# Fitting a nanobody to an archaeal RNA-binding protein

A protein surface that mixes oily and charged side chains poses an awkward problem. Covering the oily ones is favourable, but covering a charge strips away its water, a cost that a suitable partner must repay. The target here, an RNA-binding protein from Methanomicrobiales, offered such a surface across its strands and adjoining loops.

A script mutated a 118-residue nanobody against it, building each design on the running best. All structures and binding outcomes were computed, and none was measured.

Target sequence: MKLLGTVVKTCGSRLLIVRCDAARLPRLYGDVFSRRLRPIGKVVDIFGNVASPYAAVFCRGDHSQSAGEKLYTKGDGKWQKSRN

Starting nanobody: EVQLVESGGGVVQPGRSLRLSCAASGFTFSGSIMHWVRQAPGKGLEWIGNIFFDGSTLYNPSLKSLVTISRDDSTNTLYLQMNSLRAEDTAIYYCARRDYDEPLRMYWGKGTLVTVSS

In silico complex, binder last:
Amino acid sequence: MKLLGTVVKTCGSRLLIVRCDAARLPRLYGDVFSRRLRPIGKVVDIFGNVASPYAAVFCRGDHSQSAGEKLYTKGDGKWQKSRN
Amino acid sequence: EVQLVESGGGVVQPGRSLRLSCAASGFTFSGSIMHWVRQAPGKGLEWIGNIFFDGSTLYNPSLKSLVTISRDDSTNTLYLQMNSLRAEDTAIYYCARRDYDEPLRMYWGKGTLVTVSS
């Protein structure tokens, strides 16, 4: 498991915005895990710039109180382009 | 079926302001994260910012003081307000949408050209 980043904002009950490090960008549609290594959702968007990358994580359940929490990925995938 | 049509581009003088529009159809606009992206001549794509379905926004830090993104869910329209335009803001401006259904896709409009020239 690799650190994805820290939740900086929630949008609704199920969308988490995570500040990432450019060296550790996730796969689009990759699985996301809590600090206890439980699956919570998937990466649905990657955006920002090299200095300030973000990921959007869509969760299975209510995670509206997740600001400040660290999230994790498997981190063993290929780079995927953030745009299509 | 998804369509995104940008408008409002044109030639403007430095220091002026411009508001771009993106007309959206073929999806539930009010439930979407919408992005603005631009591409200057001979350059790669530059993310400007996005707006979430609750109206909150995130911006590229280098552009934060110069741009404002808004949405009107009643008319399915995304807006980009740009202020204090400079020659380096000359670019094709695109609106874009991430589809959360499977498979995941990013949809783009055709773009609108903004030329900042004195």
């Amino acid at each position: 498991m690799k650190l994805l980043g820290t939740v900086v904002k929630t949008c609704g009950s199920r969308l988490l915005i995570v500040r990432c490090d450019a060296a550790r960008l996730p796969r689009l549609y990759g699985d996301v895990f809590s600090r206890r290594l439980r699956p919570i959702g998937k990466v649905v968007d990657i955006f920002g710039n090299v200095a300030s990358p973000y990921a959007a994580v869509f969760c299975r359940g209510d995670h509206s109180q997740s600001a400040g929490e660290k999230l994790y990925t498997k981190g063993d995938g290929k780079w995927q382009k953030s745009r299509n | 079926e998804v369509q995104l049509v940008e408008s409002g581009g044109g030639v403007v003088q430095p220091g002026r302001s411009l508001r771009l529009s993106c007309a959206a159809s073929g999806f539930t606009f009010s439930g979407s994260i919408m992005h603005w992206v631009r591409q200057a001549p001979g350059k790669g794509l530059e993310w400007i910012g996005n707006i979430f379905f609750d109206g909150s926004t995130l911006y590229n830090p280098s552009l934060k003081s110069l741009v404002t993104i808004s949405r009107d869910d009643s008319t399915n329209t995304l807006y980009l307000q740009m202020n204090s335009l400079r020659a380096e803001d000359t670019a094709i401006y695109y609106c874009a949408r991430r589809d959360y259904d499977e498979p995941l896709r990013m949809y783009w409009g055709k773009g609108t050209l903004v030329t900042v020239s004195s």

Residues are numbered sequentially along each chain, without an antibody numbering scheme. CDR1, CDR2 and CDR3 are the nanobody's variable loops.

## Phe29Ser/Pro103Gly/Leu104Met/Met106Ile

With Phe29Ser/Pro103Gly/Leu104Met/Met106Ile, predicted affinity for the target rose. The starting nanobody could not be placed reliably, whereas this design settled with Met104 of CDR3 against the target's Val44. The other new residues made no lasting contact, though they may have altered loop shape. No single mutation could take the credit, and all four were carried forward.

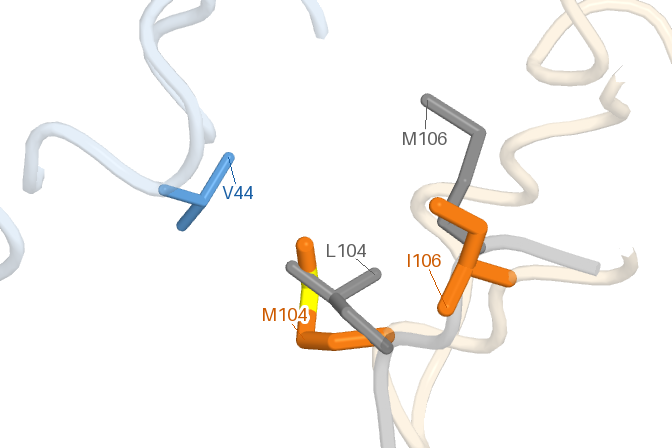
Leu104Met and Met106Ile with target Val44, the old binder overlaid on the new pose, showing old side chains in gray, new ones in orange and target residues in blue. Only one of the repeated predictions is pictured each time, with dashes for its possible hydrogen bonds; the description keeps to bonds found in a majority of the models.

## Gly31Leu

Under Gly31Leu, the modelled interaction was strongly favoured. Glycine at this CDR1 position had only grazed the target's Leu15, while leucine packed against it. The added side chain probably buried hydrophobic surface that glycine left exposed. This design became the running best.

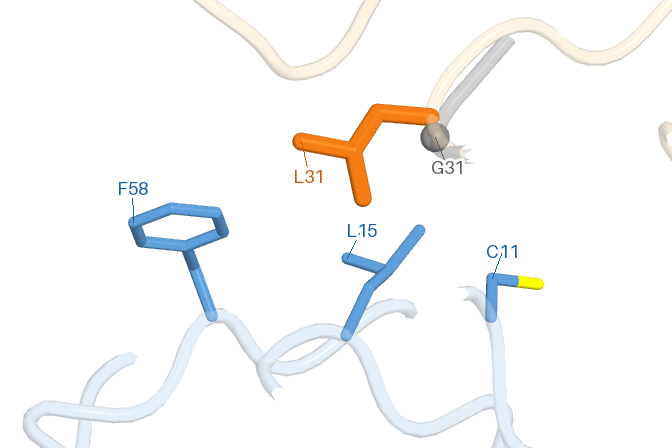
Gly31Leu with target Cys11, Leu15 and Phe58.

## Phe53Pro

Predicted binding by the Phe53Pro variant trailed far behind the running best, and no reliable pose emerged. Phe53, in CDR2, had no stable contact with the target, so lost contacts did not explain this. Proline restricts the backbone and may have distorted the loop. The mutation was dropped.

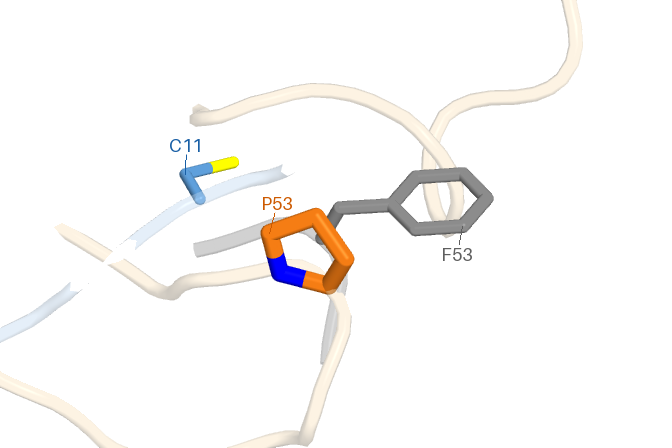
Phe53Pro with target Cys11.

## Ser30Asn/Phe52Trp/Leu58Ile/Tyr100Phe

The prediction for Ser30Asn/Phe52Trp/Leu58Ile/Tyr100Phe was that binding went sharply down. The design lacked a convincing placement and was discarded.

In CDR2, Phe52 had rested on the target's Lys9, Cys11 and Ile17, and Leu58 on its Tyr54. In CDR3, Tyr100 had covered target Leu15, Val44, Asp45 and Ala56, hydrogen-bonding to Asp45. Phenylalanine cannot make that bond, and tryptophan may have crowded position 52, but neither effect was isolated.

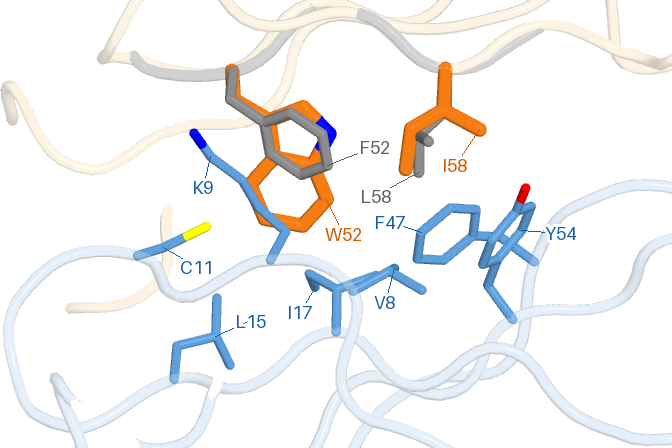
Phe52Trp and Leu58Ile overlaid on the earlier pose, with target Lys9, Cys11, Ile17 and Tyr54.

## Ser30Asp/Arg98Lys

Once Ser30Asp/Arg98Lys was introduced, the nanobody became a tighter predicted binder. Asp30 in CDR1 packed against target Gly12, which serine had only brushed. Lys98 in CDR3 kept arginine's salt bridge to target Asp45 and also packed against that residue.

Elsewhere, binder Leu31 reached target Cys11, and binder Met104 moved from target Val44 to Asp45. Either mutation might have produced the closer fit, and both joined the running best.

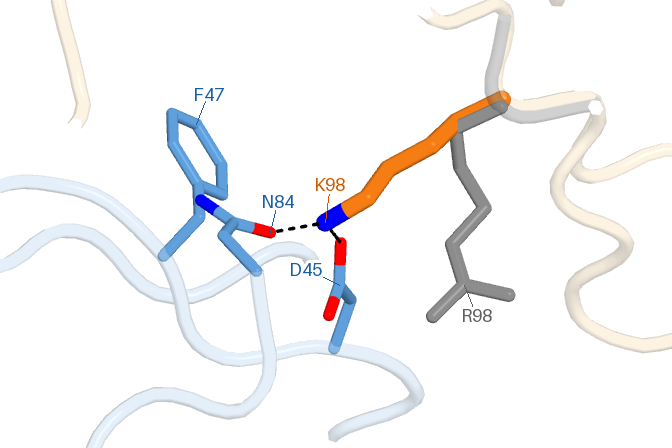
Arg98Lys with target Asp45, Phe47 and Asn84.

## Tyr100Gly

With Tyr100Gly, computed affinity fell steeply, and the nanobody had no dependable pose. Glycine removed both the ring that lay across target Leu15, Val44, Asp45 and Ala56 and the hydroxyl suited to bonding with Asp45. It may also have loosened CDR3. Tyrosine, apparently an anchor, stayed.

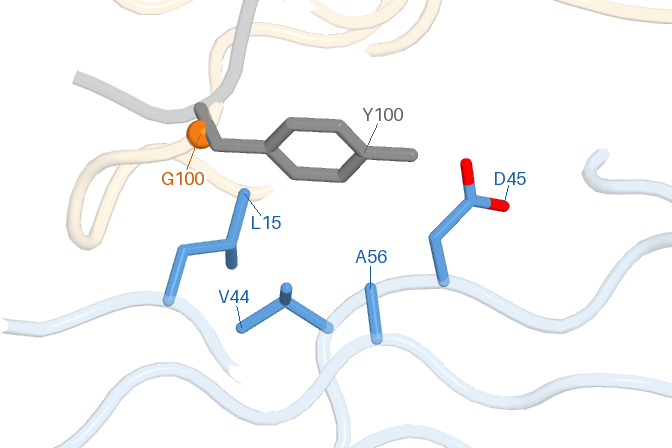
Tyr100Gly with target Leu15, Val44, Asp45 and Ala56.

## Lys98Gln

Under Lys98Gln, the predicted interaction was heavily disfavoured. Glutamine packed against target Val44 and Asp45 and hydrogen-bonded to target Tyr29, but a neutral amide cannot form a salt bridge. The nanobody also shifted, losing the packing of its Asp30 and Leu31. New contacts with target Asp45 and Phe47 apparently did not compensate, and lysine was kept.

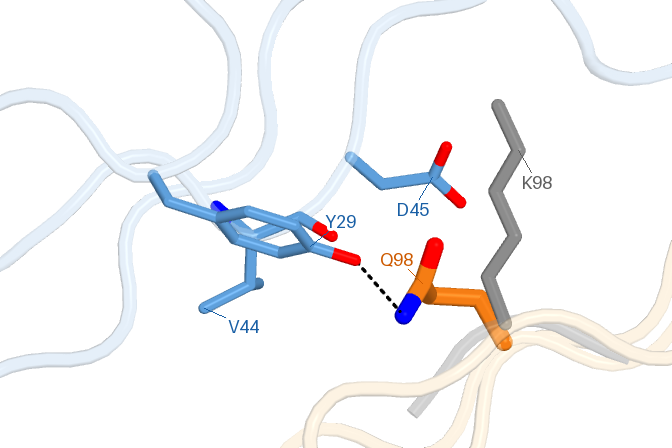
Lys98Gln, the old binder overlaid on the new pose, with target Tyr29, Val44 and Asp45.

## Asp30Ser/Phe53Pro/Lys98Arg/Met104Leu

Modelled binding by Asp30Ser/Phe53Pro/Lys98Arg/Met104Leu fell far short of the running best. Arg98 preserved the salt bridge to target Asp45, but Leu104 only skimmed the target, and binder positions 30 and 31 lost their packing. The rejected design combined three reversions with a proline that had already done badly alone, so the blame may have been shared.

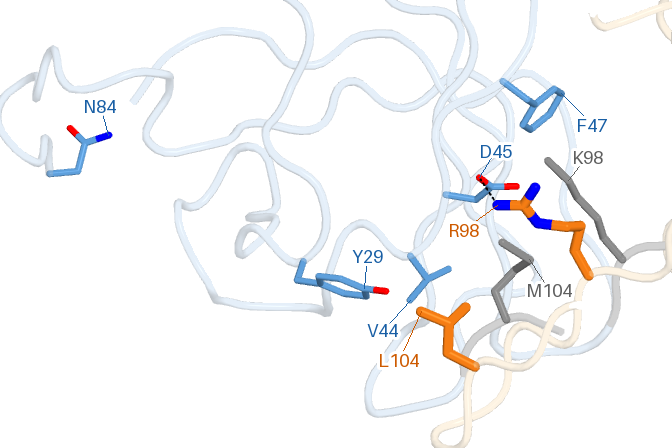
Lys98Arg and Met104Leu with target Tyr29, Val44, Asp45 and Phe47.

## Asp54Glu/Lys98Arg

For Asp54Glu/Lys98Arg, the call was that predicted binding went down. Asp54 in CDR2 had formed a salt bridge with target Lys9, whereas the longer glutamate lay against target Cys11. Arg98 still paired with target Asp45 and added contacts to target Leu28, Tyr29 and the Val44 backbone.

However, the pose moved and the binder's Asp30 and Leu31 lost their packing. Preserving charge apparently did not preserve geometry, and neither mutation was kept.

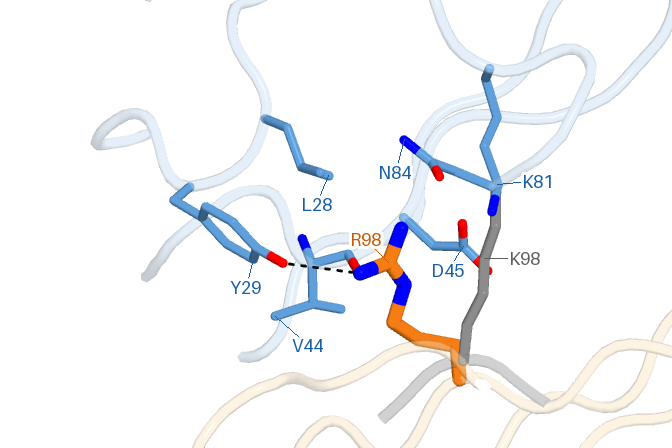
Lys98Arg, the old binder overlaid on the new pose, with target Leu28, Tyr29, Val44 and Asp45.

## Phe52Tyr/Asp54Ser/Leu58Val/Tyr100Gly

Once Phe52Tyr/Asp54Ser/Leu58Val/Tyr100Gly was introduced, the nanobody became a much weaker predicted binder, with no trustworthy placement. Serine removed the charge facing target Lys9, and valine shortened the side chain facing target Tyr54. Since Tyr100Gly alone had caused a similar collapse, this discarded design said little about its CDR2 mutations.

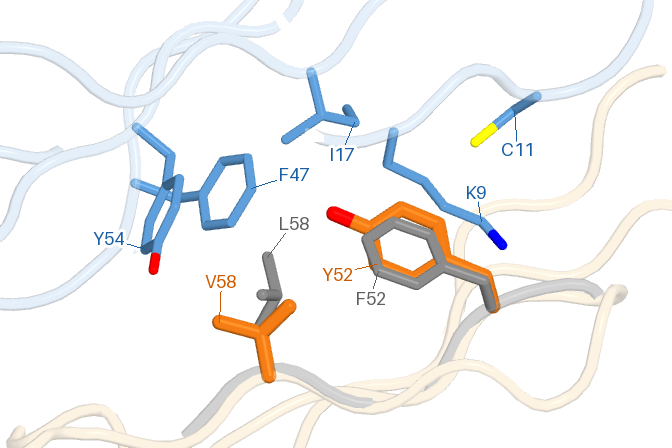
Phe52Tyr and Leu58Val overlaid on the earlier pose, with target Lys9, Cys11, Ile17 and Tyr54.

## Asp30Ile/Ser56Asp/Leu58Phe/Lys98Ser

With Asp30Ile/Ser56Asp/Leu58Phe/Lys98Ser, expected affinity dropped greatly and the pose became uncertain. Ser56 in CDR2 had hydrogen-bonded to target Lys9, so aspartate might seem a good match. But the design also removed the salt bridge to target Asp45 and changed the residues facing target Gly12 and Tyr54, obscuring any such benefit. None was retained.

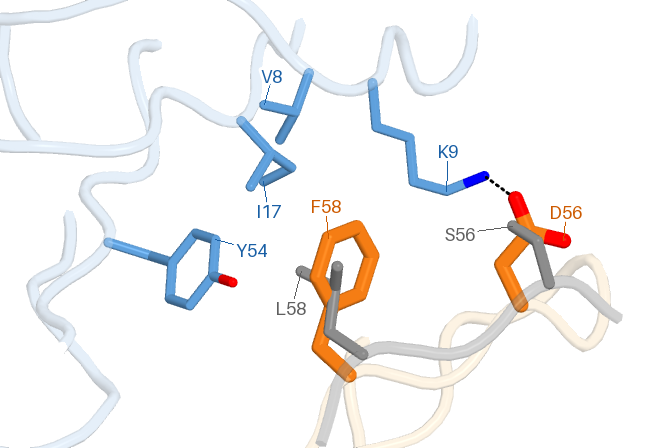
Leu58Phe and Ser56Asp with target Val8, Lys9, Ile17 and Tyr54.

## Lys98Leu

Under Lys98Leu, the computed interaction was strongly disfavoured. Leucine hardly reached target Asp45 and offered it no countercharge, although binder Glu102 gained packing against target Phe58. Together with the glutamine result, this suggested that position 98 needed a positive charge. Lysine remained.

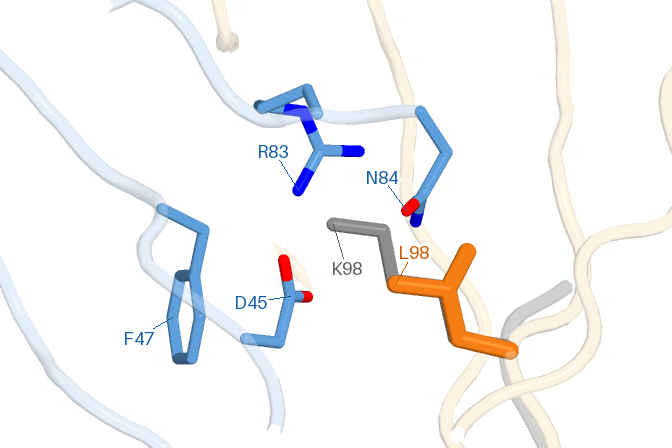
Lys98Leu with target Asp45, Phe47, Arg83 and Asn84.

## Ile33Thr/Lys98Arg/Tyr100Gly/Met104Leu

Predicted binding by Ile33Thr/Lys98Arg/Tyr100Gly/Met104Leu lagged far behind the running best. Arg98 held the salt bridge to target Asp45, but the other new residues made no persistent contact. The nanobody shifted, bringing its Phe53 and Asp54 onto target Cys11 while its Asp30 and Leu31 lost their packing. The missing tyrosine was a likely contributor, and the design was set aside.

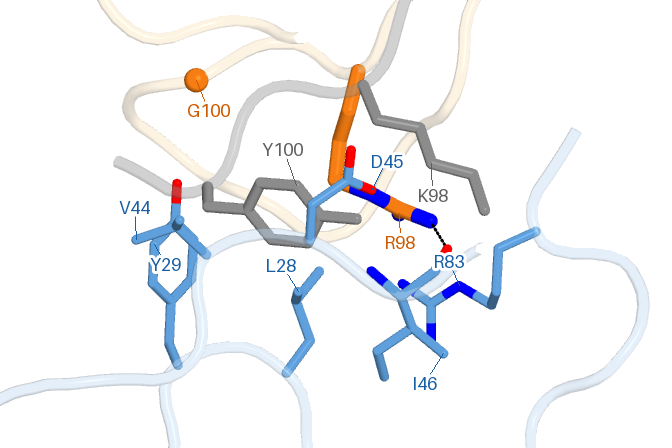
Lys98Arg and Tyr100Gly, the old binder overlaid on the new pose, with target Tyr29, Val44 and Asp45.

## Leu58Trp

The call for Leu58Trp was a large drop in modelled binding. Leucine had packed against target Tyr54, and tryptophan additionally reached target Val8, Lys9, Ile17 and Phe47. Yet the pose changed, pulling binder Asp30 and Leu31 off their partners. The bulky ring seemed to win local contacts at the expense of the overall fit, and it was not kept.

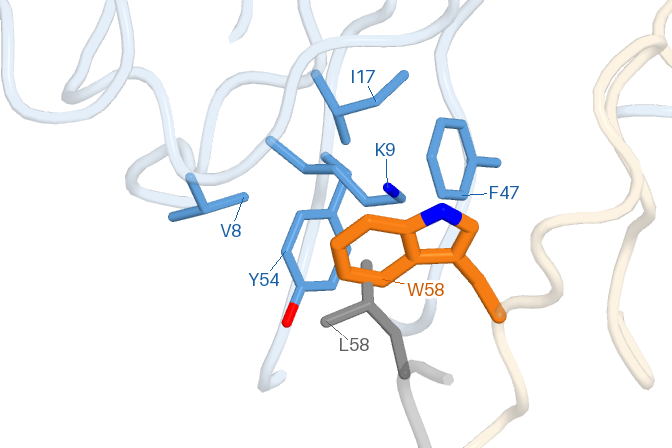
Leu58Trp with target Val8, Lys9, Ile17, Phe47 and Tyr54.

## Asp30Ser/Leu31Asp/Ile33Thr/Arg105Tyr

Once Asp30Ser/Leu31Asp/Ile33Thr/Arg105Tyr was introduced, the nanobody was predicted to bind far more weakly and could not be positioned with confidence. Aspartate put a charge where leucine had covered the target's nonpolar Cys11 and Leu15, a plausible but unisolated cause. Binder Ile33 had made only light contact, and Arg105 nothing lasting. The running best stood.

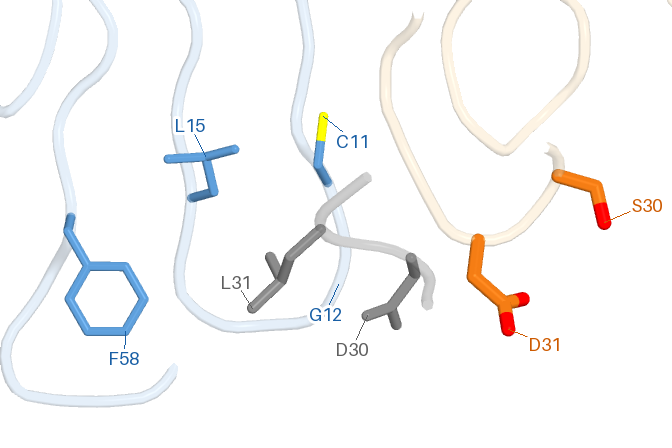
Leu31Asp and Asp30Ser overlaid on the earlier pose, with target Cys11, Gly12, Leu15 and Phe58.

## Leu58Gly

With Leu58Gly, predicted affinity plunged and no credible pose remained. Glycine left no side chain to meet target Tyr54 and may have made the backbone too flexible. Taken with the tryptophan result, this pointed to a narrow size preference at position 58, where leucine stayed.

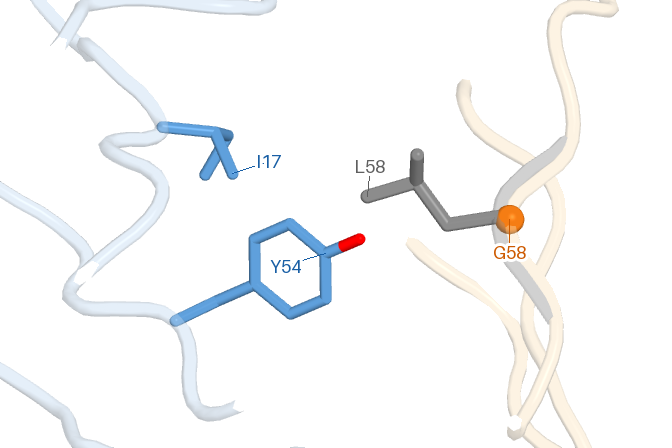
Leu58Gly overlaid on the earlier pose, with target Ile17 and Tyr54.

## Leu31Trp/Ile33Met

Under Leu31Trp/Ile33Met, the modelled interaction was greatly disfavoured. In CDR1, Trp31 kept contact with target Leu15 but lost Cys11, while Met33 packed against target Ile17 and Phe47, replacing isoleucine's glancing contacts. These changes did not readily explain so large a loss. Both mutations were dropped.

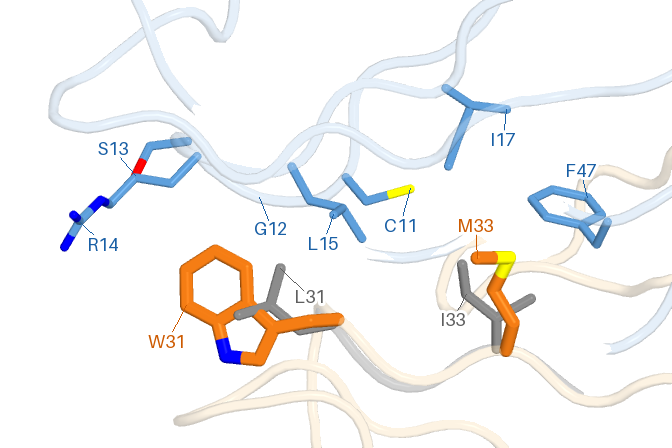
Leu31Trp and Ile33Met with target Cys11, Leu15, Ile17 and Phe47.

## Phe52Met

Computed binding by the Phe52Met variant was far below that of the running best. Methionine touched the same target residues, Lys9, Cys11 and Ile17. However, binder Asp54 lost its salt bridge to Lys9, binder Ser56 traded its hydrogen bond there for packing, and binder Asp30 left target Gly12. The rigid ring may have held Lys9 in place for its polar partners, and phenylalanine was retained.

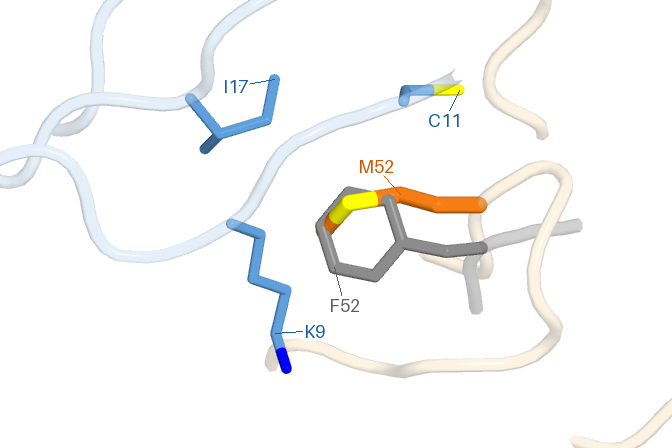
Phe52Met with target Lys9, Cys11 and Ile17.

## Leu31Arg/His35Phe/Lys98His/Tyr100Arg

The prediction for Leu31Arg/His35Phe/Lys98His/Tyr100Arg was that binding went far down, with no well-defined pose. Arginines replaced the residues covering target Leu15, mostly neutral histidine replaced the lysine paired with target Asp45, and phenylalanine replaced the histidine against target Phe47. Charge over a hydrophobic patch probably hurt, though the causes could not be separated. The design was rejected.

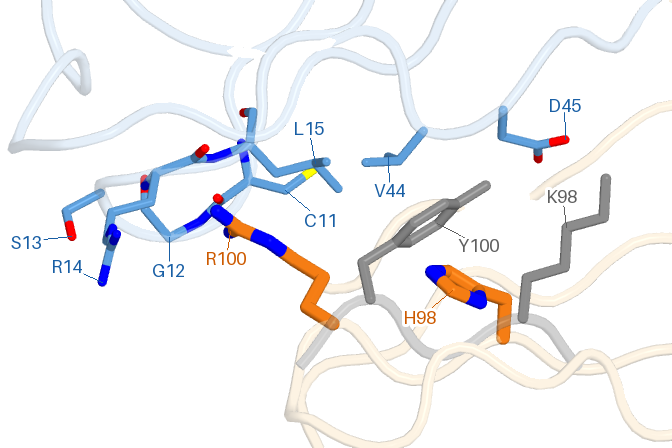
Tyr100Arg and Lys98His overlaid on the earlier pose, with target Arg14, Leu15, Val44 and Asp45.

## What this target wants from a binder

The best design overall was the one completed by Ser30Asp/Arg98Lys, which also carried Gly31Leu and Phe29Ser/Pro103Gly/Leu104Met/Met106Ile. It had a confidently modelled interface and was predicted to bind far better than the start.

Final nanobody: EVQLVESGGGVVQPGRSLRLSCAASGFTSDLSIMHWVRQAPGKGLEWIGNIFFDGSTLYNPSLKSLVTISRDDSTNTLYLQMNSLRAEDTAIYYCARKDYDEGMRIYWGKGTLVTVSS

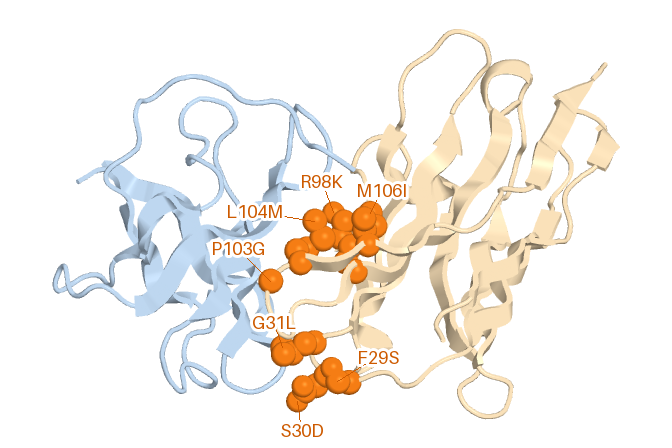
The final complex, with the target in pale blue, the binder in pale orange and side chains that differ from the start as orange spheres.

In CDR3, the predictions favoured a positive residue at 98 and tyrosine at 100, which together partnered target Asp45 and covered its hydrophobic neighbours. Lysine's advantage over arginine was never tested alone. In CDR1, they favoured leucine at 31 over target Cys11 and Leu15, with Asp30 alongside. In CDR2, they favoured phenylalanine at 52, short polar partners for target Lys9 in Asp54 and Ser56, and a medium-sized leucine at 58 against target Tyr54.

The binder's His35 and Met104 also touched the target. So did framework residues Trp47, Asn60 and Pro61, along the target stretch from Phe47 to Tyr54, although these three were never varied.

The predictions argued against a neutral residue at 98, glycine at 58 or 100, proline at 53, methionine at 52 and tryptophan at 58. Overall, they favoured a partner for the target's Lys9 and Asp45 and hydrophobic side chains sized to cover the surface between them without dislodging CDR1.